Side-chain changes in a minibinder against a Deinococcus DUF4403 family protein

A proline in a target loop stood out at this site, its nonpolar ring adjoining a surface rich in leucine and valine. The target was a DUF4403 family protein from Deinococcus, possibly a single domain of it, and the binder was a 77-residue miniprotein.

Target sequence: MTPDLHPAASLTLPLRLPYSELSRLGTAWAAEQVFTLPLPTAPTLRVTNILLRAAGPRLSAAVSVQSNGLLGLKATFDLSGTPVLDRAGQVLTLEDVALNTRKDGLSGRLLSLLADARVTAYLARLARVDLGPRMAELRAQAQDRLPLTPVDGIEVAGTVTRLAVTGLEVTPDALLLTAVAGGDLRVTLKADGVLPPAQPVTVKPR

Starting binder: SLNSALAFVYFYLFIFPDESKPIFQVDGYSITIEKKGDNVIFIFENDKKRIRRTLKKKDVYEKLLELLKDAFEELDS

This is the structural model for those sequences.
């Protein structure tokens, strides 16, 4: 039996995504969309707010909507599901999606539209995030930073061969993603180099 | 190898934001890094031992090689 060899080092990065930030980003994204429901009259909705939270191992979103082109009918519903990562495809989806309407202060007509199973199926399909393009972009950006000279006399060079999300966890206040960066990196030291006094480390935003 | 671990730690320090807590895995070792105020905390771990070392941020680039060498030797002892 030949064991797998792991000659290259890897970096596992926990990425913390607070639900407050995910809610803000999701609301901003959704506000730019008009959602056409898969029903006979093709009614349209706008999303005015999304509030994400954990519900044990599930995610739950309180989604506030307003009908487009109707008397401005309003509703808030909860959309929940278990987040699932397709590691090979680099896609984040929800399984076992459920939609629950909220009763207080809401249009009965709009609630009736949201109760249709075709609407739940449609919304479940929209709860999909393709991570692949972003991971590929980040890998390329990381590669472009090489070679780098952290201090005089030290060079880091090589290839970043892989960047992928490999795990996720629902916690009470954040979604935790695990990313893995793999590559073949090495340090070269100059023969007569003397390390300078330490420099302040500056975090570089992307 | 020690060279690879050094390379990845330098790479992380230059590329990624302060609030992350990366875990490096190299040659059966695990290195967790946490930046906290003026300090950088390193946790080195293998199957048997876990050790903790702290450097001032200003010292990290100069002292990282020696810290990794000492930590790997201690984990292997």
């Amino acid at each position: 039996m030949t064991p797998d060899l792991h000659p290259a080092a890897s970096l596992t990065l926990p990425l913390r995504l607070p639900y407050s930030e995910l809610s803000r980003l999701g609301t901003a994204w959704a506000a730019e969309q008009v959602f056409t429901l898969p029903l006979p009259t093709a009614p349209t909705l706008r999303v005015t707010n999304i509030l994400l939270r954990a519900a044990g191992p599930r995610l739950s979103a309180a989604v506030s909507v307003q009908s487009n082109g109707l008397l401005g009918l309003k509703a808030t519903f909860d959309l929940s599901g278990t987040p699932v990562l397709d590691r090979a495809g680099q896609v984040l989806t929800l399984e076992d999606v459920a939609l629950n309407t909220r009763k207080d202060g809401l249009s009965g007509r709009l609630l009736s539209l949201l109760a249709d199973a075709r609407v739940t199926a449609y919304l479940a399909r929209l709860a999909r995030v393709d991570l692949g393009p972003r991971m590929a972009e980040l890998r390329a950006q990381a590669q472009d930073r090489l070679p780098l000279t952290p201090v005089d006399g030290i060079e880091v060079a090589g290839t970043v061969t892989r960047l992928a999300v490999t795990g996720l966890e629902v916690t009470p206040d954040a979604l935790l993603l695990t990313a893995v960066a793999g590559g073949d990196l090495r340090v070269t030291l100059k023969a007569d180099g003397v390390l300078p006094p330490a420099q302040p480390v500056t975090v570089k935003p992307r | 190898s020690l060279n690879s671990a050094l390379a990845f730690v330098y790479f992380y320090l230059f590329i990624f934001p302060d609030e992350s807590k990366p875990i490096f895995q190299v040659d059966g070792y695990s290195i967790t890094i946490e930046k906290k105020g003026d300090n950088v905390i390193f946790i080195f771990e293998n199957d048997k031992k876990r050790i903790r070392r702290t450097l001032k941020k200003k010292d990290v680039y100069e002292k990282l090689l020696e810290l990794l060498k000492d930590a790997f030797e201690e984990l292997d002892s």

All structures and outcomes described here came from computation, not from binding measurements.

In the starting model, the binder's first helix supplied most of the packing. Its Phe8 lay against target Ala9, Leu11, Gly183 and Leu185, its Tyr10 against target Pro150, Ile154 and Val156, and its Phe11 against target Ala142, Leu146 and Leu185. Alongside, binder Ile23 and Gln25 paired backbone to backbone with Thr12 and Ser10 of a target strand. Each step was compared with the parent sequence, meaning the best design up to that point.

Step 1. Engineered into the parent sequence, K35M preserved predicted binding to the target. Position 35, on the binder's second strand, made no lasting target contact as lysine or as methionine, which probably explains why its charge mattered little. Elsewhere, binder Tyr12 gained packing against target Leu13. The change was not kept.

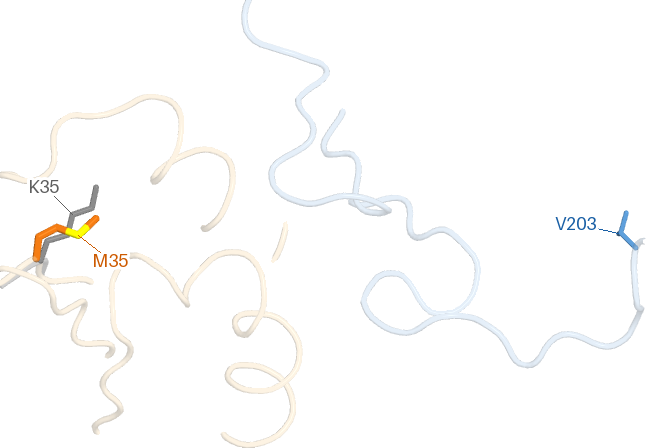
K35M is shown with target Val203, with the old side chain in gray, the new one in orange and the target in blue. These views use one predicted model apiece and draw its polar contacts as dashes; the text goes by what most predictions agree on, which may be fewer bonds.

Step 2. Q25H left the binder about as potent as the parent sequence in the prediction. On the binder's first strand, histidine made the same backbone hydrogen bond to target Ser10 as glutamine had. Strand pairing uses main-chain atoms, so it can often survive a new side chain. Gln25 stayed.

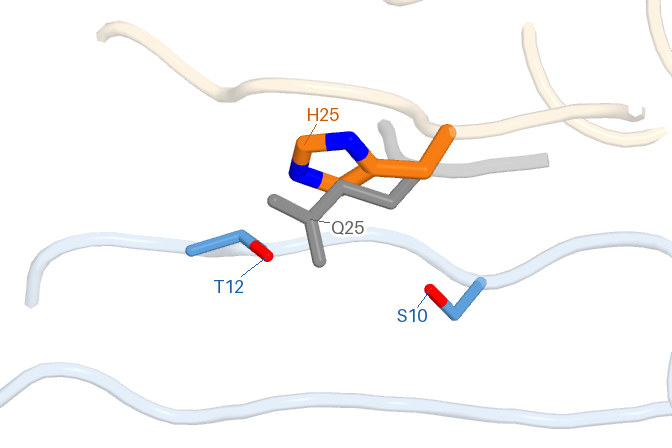
Q25H is shown with target Ser10 and Thr12.

Step 3. With K58R introduced, the computed affinity held steady. This exchange of positive residues lay on the binder's second helix, and neither side chain engaged the target consistently. Binder Tyr12 again reached target Leu13 without evident benefit, and the parent sequence stood.

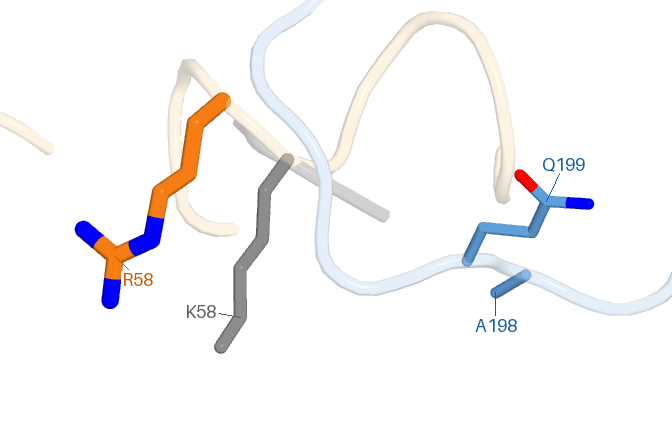
K58R is shown with target Ala198 and Gln199.

Step 4. With Y10D+F16G applied, predicted binding was reduced. Binder Tyr10 had covered target Pro150, Ile154 and Val156, whereas Phe16, in a binder loop, had no stable partner. The variant could not be placed reliably on the target, so its contacts were unknown. A short, charged aspartate would plausibly suit that nonpolar patch poorly, and glycine can loosen a loop, but this step could not separate the two effects. Both changes were dropped.

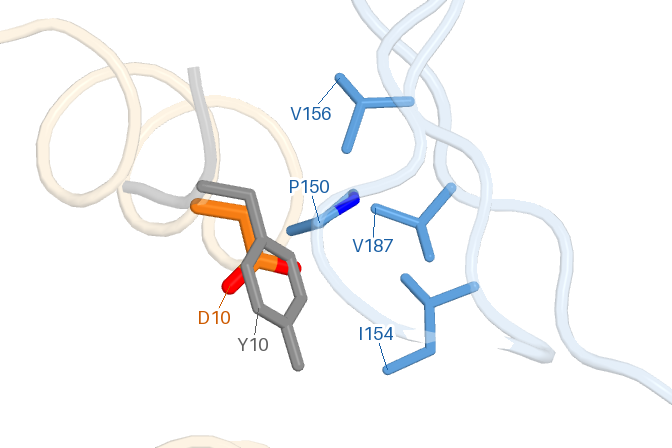
Y10D is shown with target Pro150, Ile154, Val156 and Val187.

Step 5. Built into the parent sequence, K21L+I23L loosened modelled binding. On the binder's first strand, Lys21 had only grazed target Pro14, while Ile23 had paired with the backbone of target Thr12. No trustworthy bound arrangement emerged for the variant. Leucine favors strands less than isoleucine does, which may have weakened the pairing, though the loss of lysine could also have been responsible. Neither change was kept.

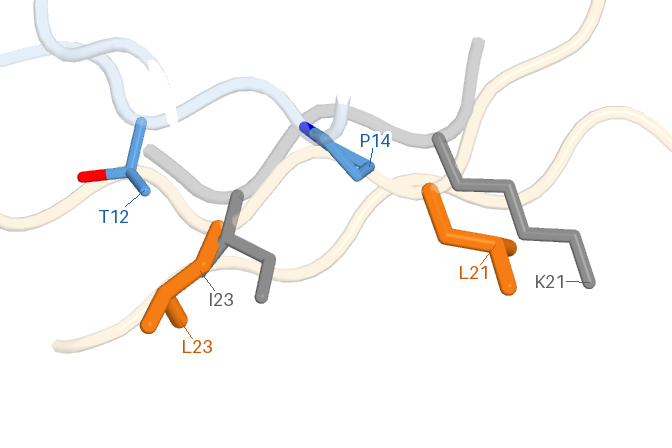
K21L+I23L is shown with target Thr12 and Pro14.

Step 6. Y61N was predicted to leave the binder equally potent. Tyr61, on the binder's second helix, had rested against target Pro150. Asparagine kept that contact, reached target Val151 and hydrogen-bonded to the Pro150 backbone. Binder Phe14 also gained a backbone hydrogen bond to target Arg145. Such bonds replace bonds to water, which may be why they brought no net gain. Tyr61 remained.

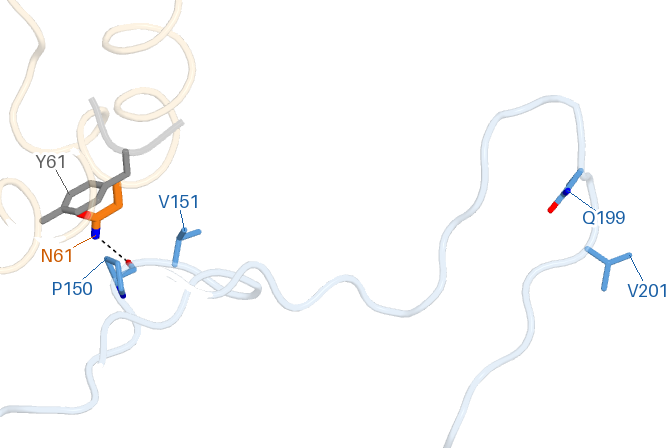
Y61N is shown with target Pro150, Val151, Gln199 and Val201.

Step 7. With I15Y introduced, the expected affinity stayed level. Ile15, at the end of the binder's first helix, had leaned on target Arg145. Tyrosine did too, adding a hydrogen bond to that residue's backbone and packing against target Leu148. The extra contacts did not translate into an advantage, and the change was set aside.

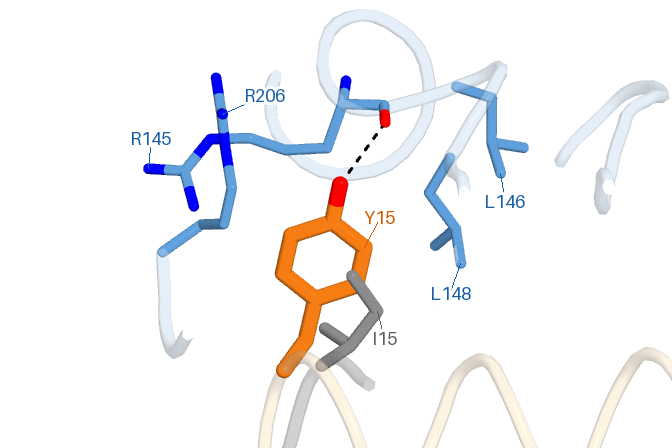
I15Y is shown with target Arg145, Leu146 and Leu148.

Step 8. With F8L applied, predicted binding was enhanced. On the binder's first helix, phenylalanine had touched target Ala9, Leu11, Gly183 and Leu185, whereas leucine met target Ala9 and Ser10. The binder shifted, bringing its Tyr12 onto target Leu13 and its Ser20 onto target Pro14, while its Phe14 gained a backbone hydrogen bond to target Arg145. The smaller side chain may have let the rest of the interface settle more comfortably. F8L entered the parent sequence.

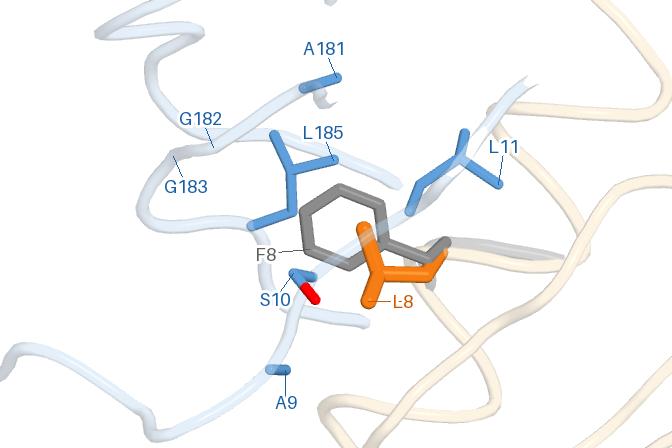
F8L is shown with target Ala9, Ser10, Leu11, Gly183 and Leu185.

Step 9. Engineered into the parent sequence, F14V tightened modelled binding. At this position on the binder's first helix, valine retained the contact with target Leu148 but gave up target Pro150 and the hydrogen bond to target Arg145. Binder Tyr10 gained target Val151, and binder Tyr61 regained target Pro150. Meanwhile binder Ser20 left target Pro14, and binder Asp27 lost a backbone bond to target Ala8. Removing the ring perhaps improved the fit against the target's proline loop, although the mixed gains and losses left the cause uncertain. F14V was carried forward.

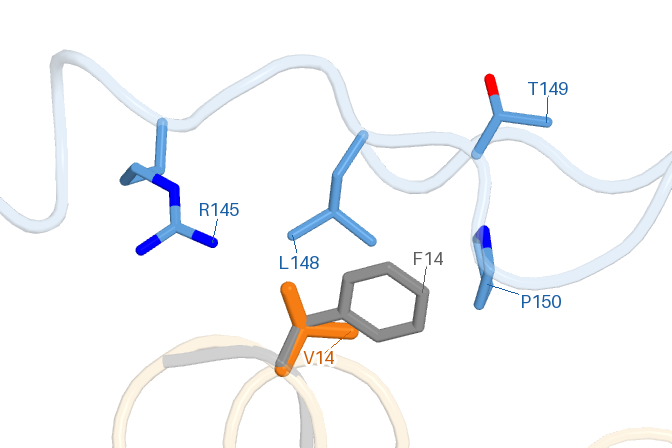
F14V is shown with target Arg145, Leu148, Thr149 and Pro150.

Step 10. F11Y rendered the binder less potent than the parent sequence in the prediction. Phe11, on the binder's first helix, had sat among target Leu11, Ala142, Leu146, Val160 and Leu185. Tyrosine hydrogen-bonded to the backbone of target Ala142 and reached target Arg145 and Leu148, but lost target Leu11 and Val160. Binder Tyr10 also lost target Val151, and binder Tyr12 lost target Leu13. In this parent, fitting a hydroxyl into a nonpolar pocket apparently cost more than the bond returned. Phe11 stayed.

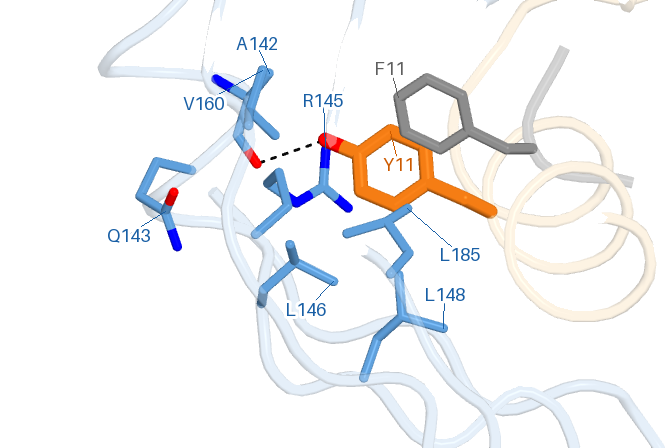
F11Y is shown with target Ala142, Arg145, Leu146, Leu148, Val160 and Leu185.

Step 11. With E19I+F24V introduced, the computed affinity rose. Glu19, in a binder loop, had lain against target Leu13 and Leu15, and isoleucine covered both along with target Pro14. On the binder's first strand, Phe24 had packed against target Leu11, while valine only brushed target Ser10 and Leu11. Binder Tyr12 lost target Leu13. Replacing a charge with a hydrocarbon beside leucines made chemical sense, but less bulk at position 24 may also have helped, and neither change was tested alone. Both joined the parent sequence.

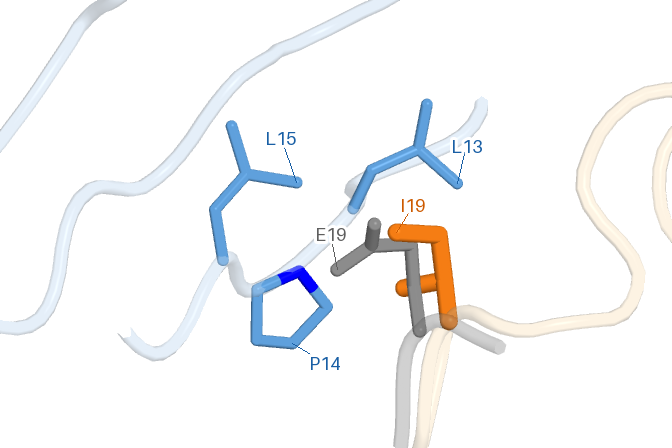
E19I is shown with target Leu13, Pro14 and Leu15.

Step 12. With F11Y applied to this newer parent, predicted binding was maintained. Tyrosine again bonded to the backbone of target Ala142 and lost target Leu11 and Val160. This time binder Phe16 picked up target Leu11 and binder Val14 reached target Pro150, possibly offsetting the cost. The same change thus fared differently in different surroundings, without surpassing phenylalanine in either. It was not adopted.

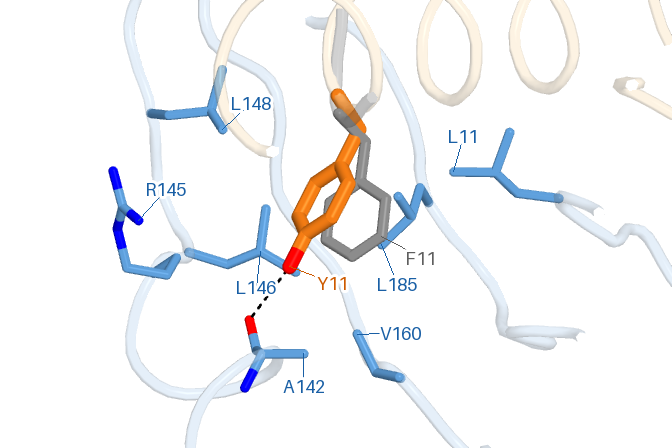
F11Y is shown with target Leu11, Ala142, Leu146, Leu148, Val160 and Leu185.

Step 13. Placed in the parent sequence, Y61F preserved modelled binding. Both rings packed from the binder's second helix against target Pro150 and Val151, so the hydroxyl seemed dispensable. Together with the earlier asparagine variant, this suggested a tolerant position. Tyr61 was retained.

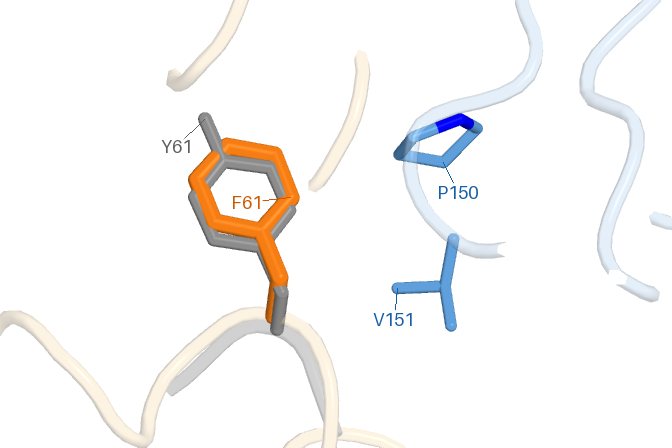
Y61F is shown with target Pro150 and Val151.

Step 14. F16G was predicted to make the binder less potent. In this parent, Phe16 of the binder loop lay against target Leu13, and glycine had no lasting contact to replace that packing. Despite some gains elsewhere, binder Phe11, Ile15 and Tyr61 lost target Leu11, Leu148 and Val151, respectively. The ring may have both covered nonpolar surface and steadied the loop. The change was rejected.

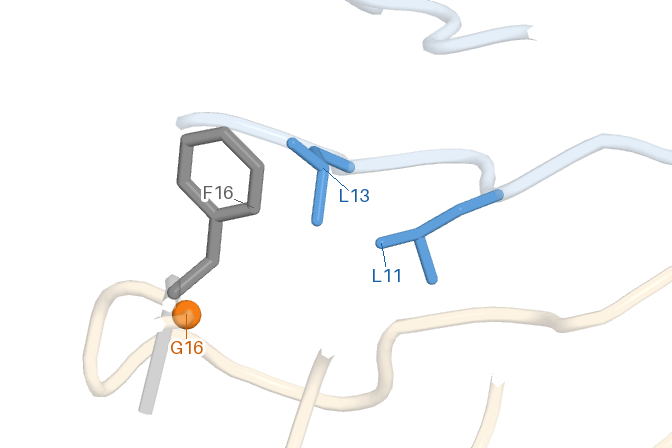
F16G is shown with target Leu11 and Leu13.

Step 15. With F16H introduced, the expected affinity fell. Histidine still touched target Leu13 from the binder loop, although binder Ile15 lost target Ala142. Since both glycine and a more polar ring fell short, the hydrophobic bulk of phenylalanine probably mattered more than merely reaching the leucine. Phe16 stayed.

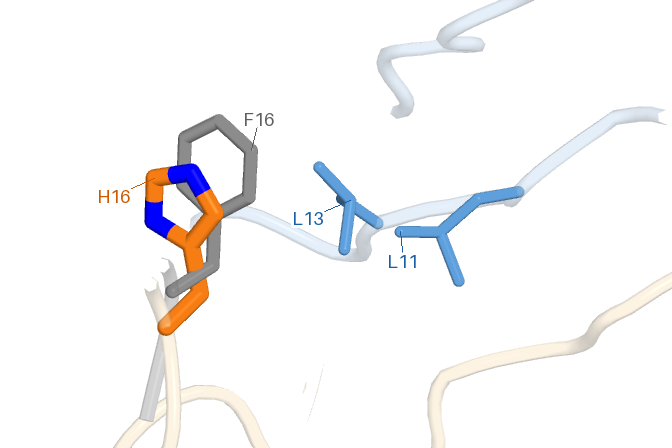
F16H is shown with target Leu11 and Leu13.

Step 16. With V14I applied, computed binding was essentially unchanged. Isoleucine on the binder's first helix kept valine's contact with target Leu148 and extended to target Pro150. There appeared to be room for one more carbon, but no reward for it. Val14 remained in the parent sequence.

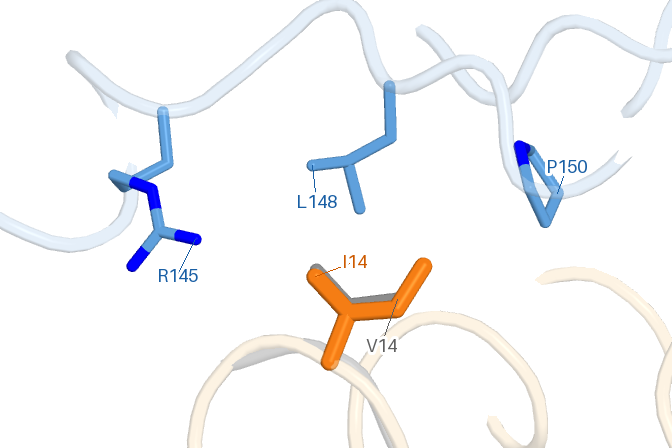
V14I is shown with target Arg145, Leu148 and Pro150.

Step 17. Engineered into the parent sequence, V26F left predicted binding about the same. On the binder's first strand, valine and phenylalanine both rested against target Ala9, so the larger ring found no new partner. Binder Leu8 gained target Leu11 without apparent benefit, and the change was not kept.

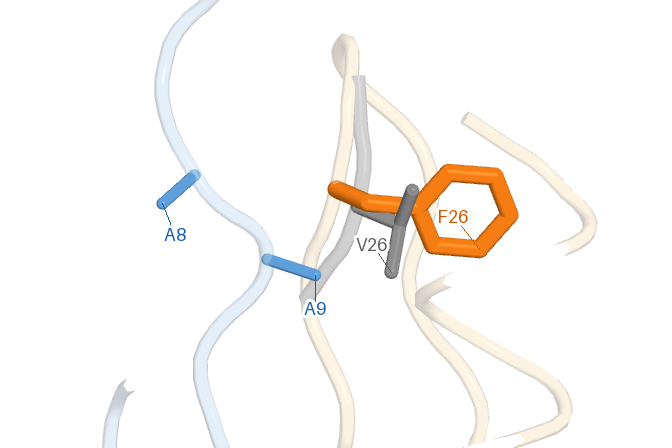
V26F is shown with target Ala8 and Ala9.

The highest-ranked design of the series carried F8L+F14V+E19I+F24V. Its predicted binding was far better than that of the starting binder, and its interface was modelled with confidence.

Final binder: SLNSALALVYFYLVIFPDISKPIVQVDGYSITIEKKGDNVIFIFENDKKRIRRTLKKKDVYEKLLELLKDAFEELDS

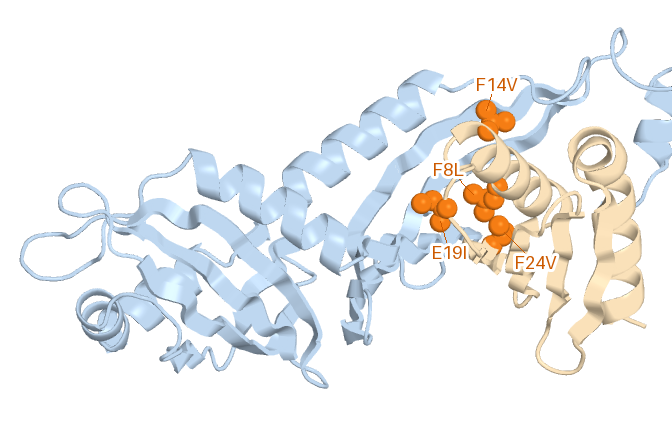
The final complex is shown with the target in pale blue, the binder in pale orange and the side chains that differ from the start as orange spheres.

Overall, the predictions favored a largely nonpolar helix face with carefully sized side chains. Binder Phe11 suited the pocket around target Leu146, Val160 and Leu185, and binder Tyr10 covered target Pro150, Ile154 and Val156, though it was never changed alone. Around these rings, aliphatic residues ranked above phenylalanine: leucine at binder position 8, and valine at position 14, where isoleucine did as well. Binder Asn3, Leu6 and Ala7 completed this face against target Leu185 to Val187 but went untested.

Over target Leu13 to Leu15, the predictions favored a hydrophobic binder loop, with Phe16 and Ile19, the latter assessed only together with Val24. Binder positions 23 and 25 supplied backbone pairing with the target strand, while positions 15, 25, 26 and 61 tolerated the replacements tried without gaining from them. The predictions argued against glycine or histidine at binder position 16 and against the pairs Y10D+F16G and K21L+I23L, and tyrosine at position 11 was at best neutral. They rewarded well-fitted nonpolar packing more than added bulk or extra hydrogen bonds.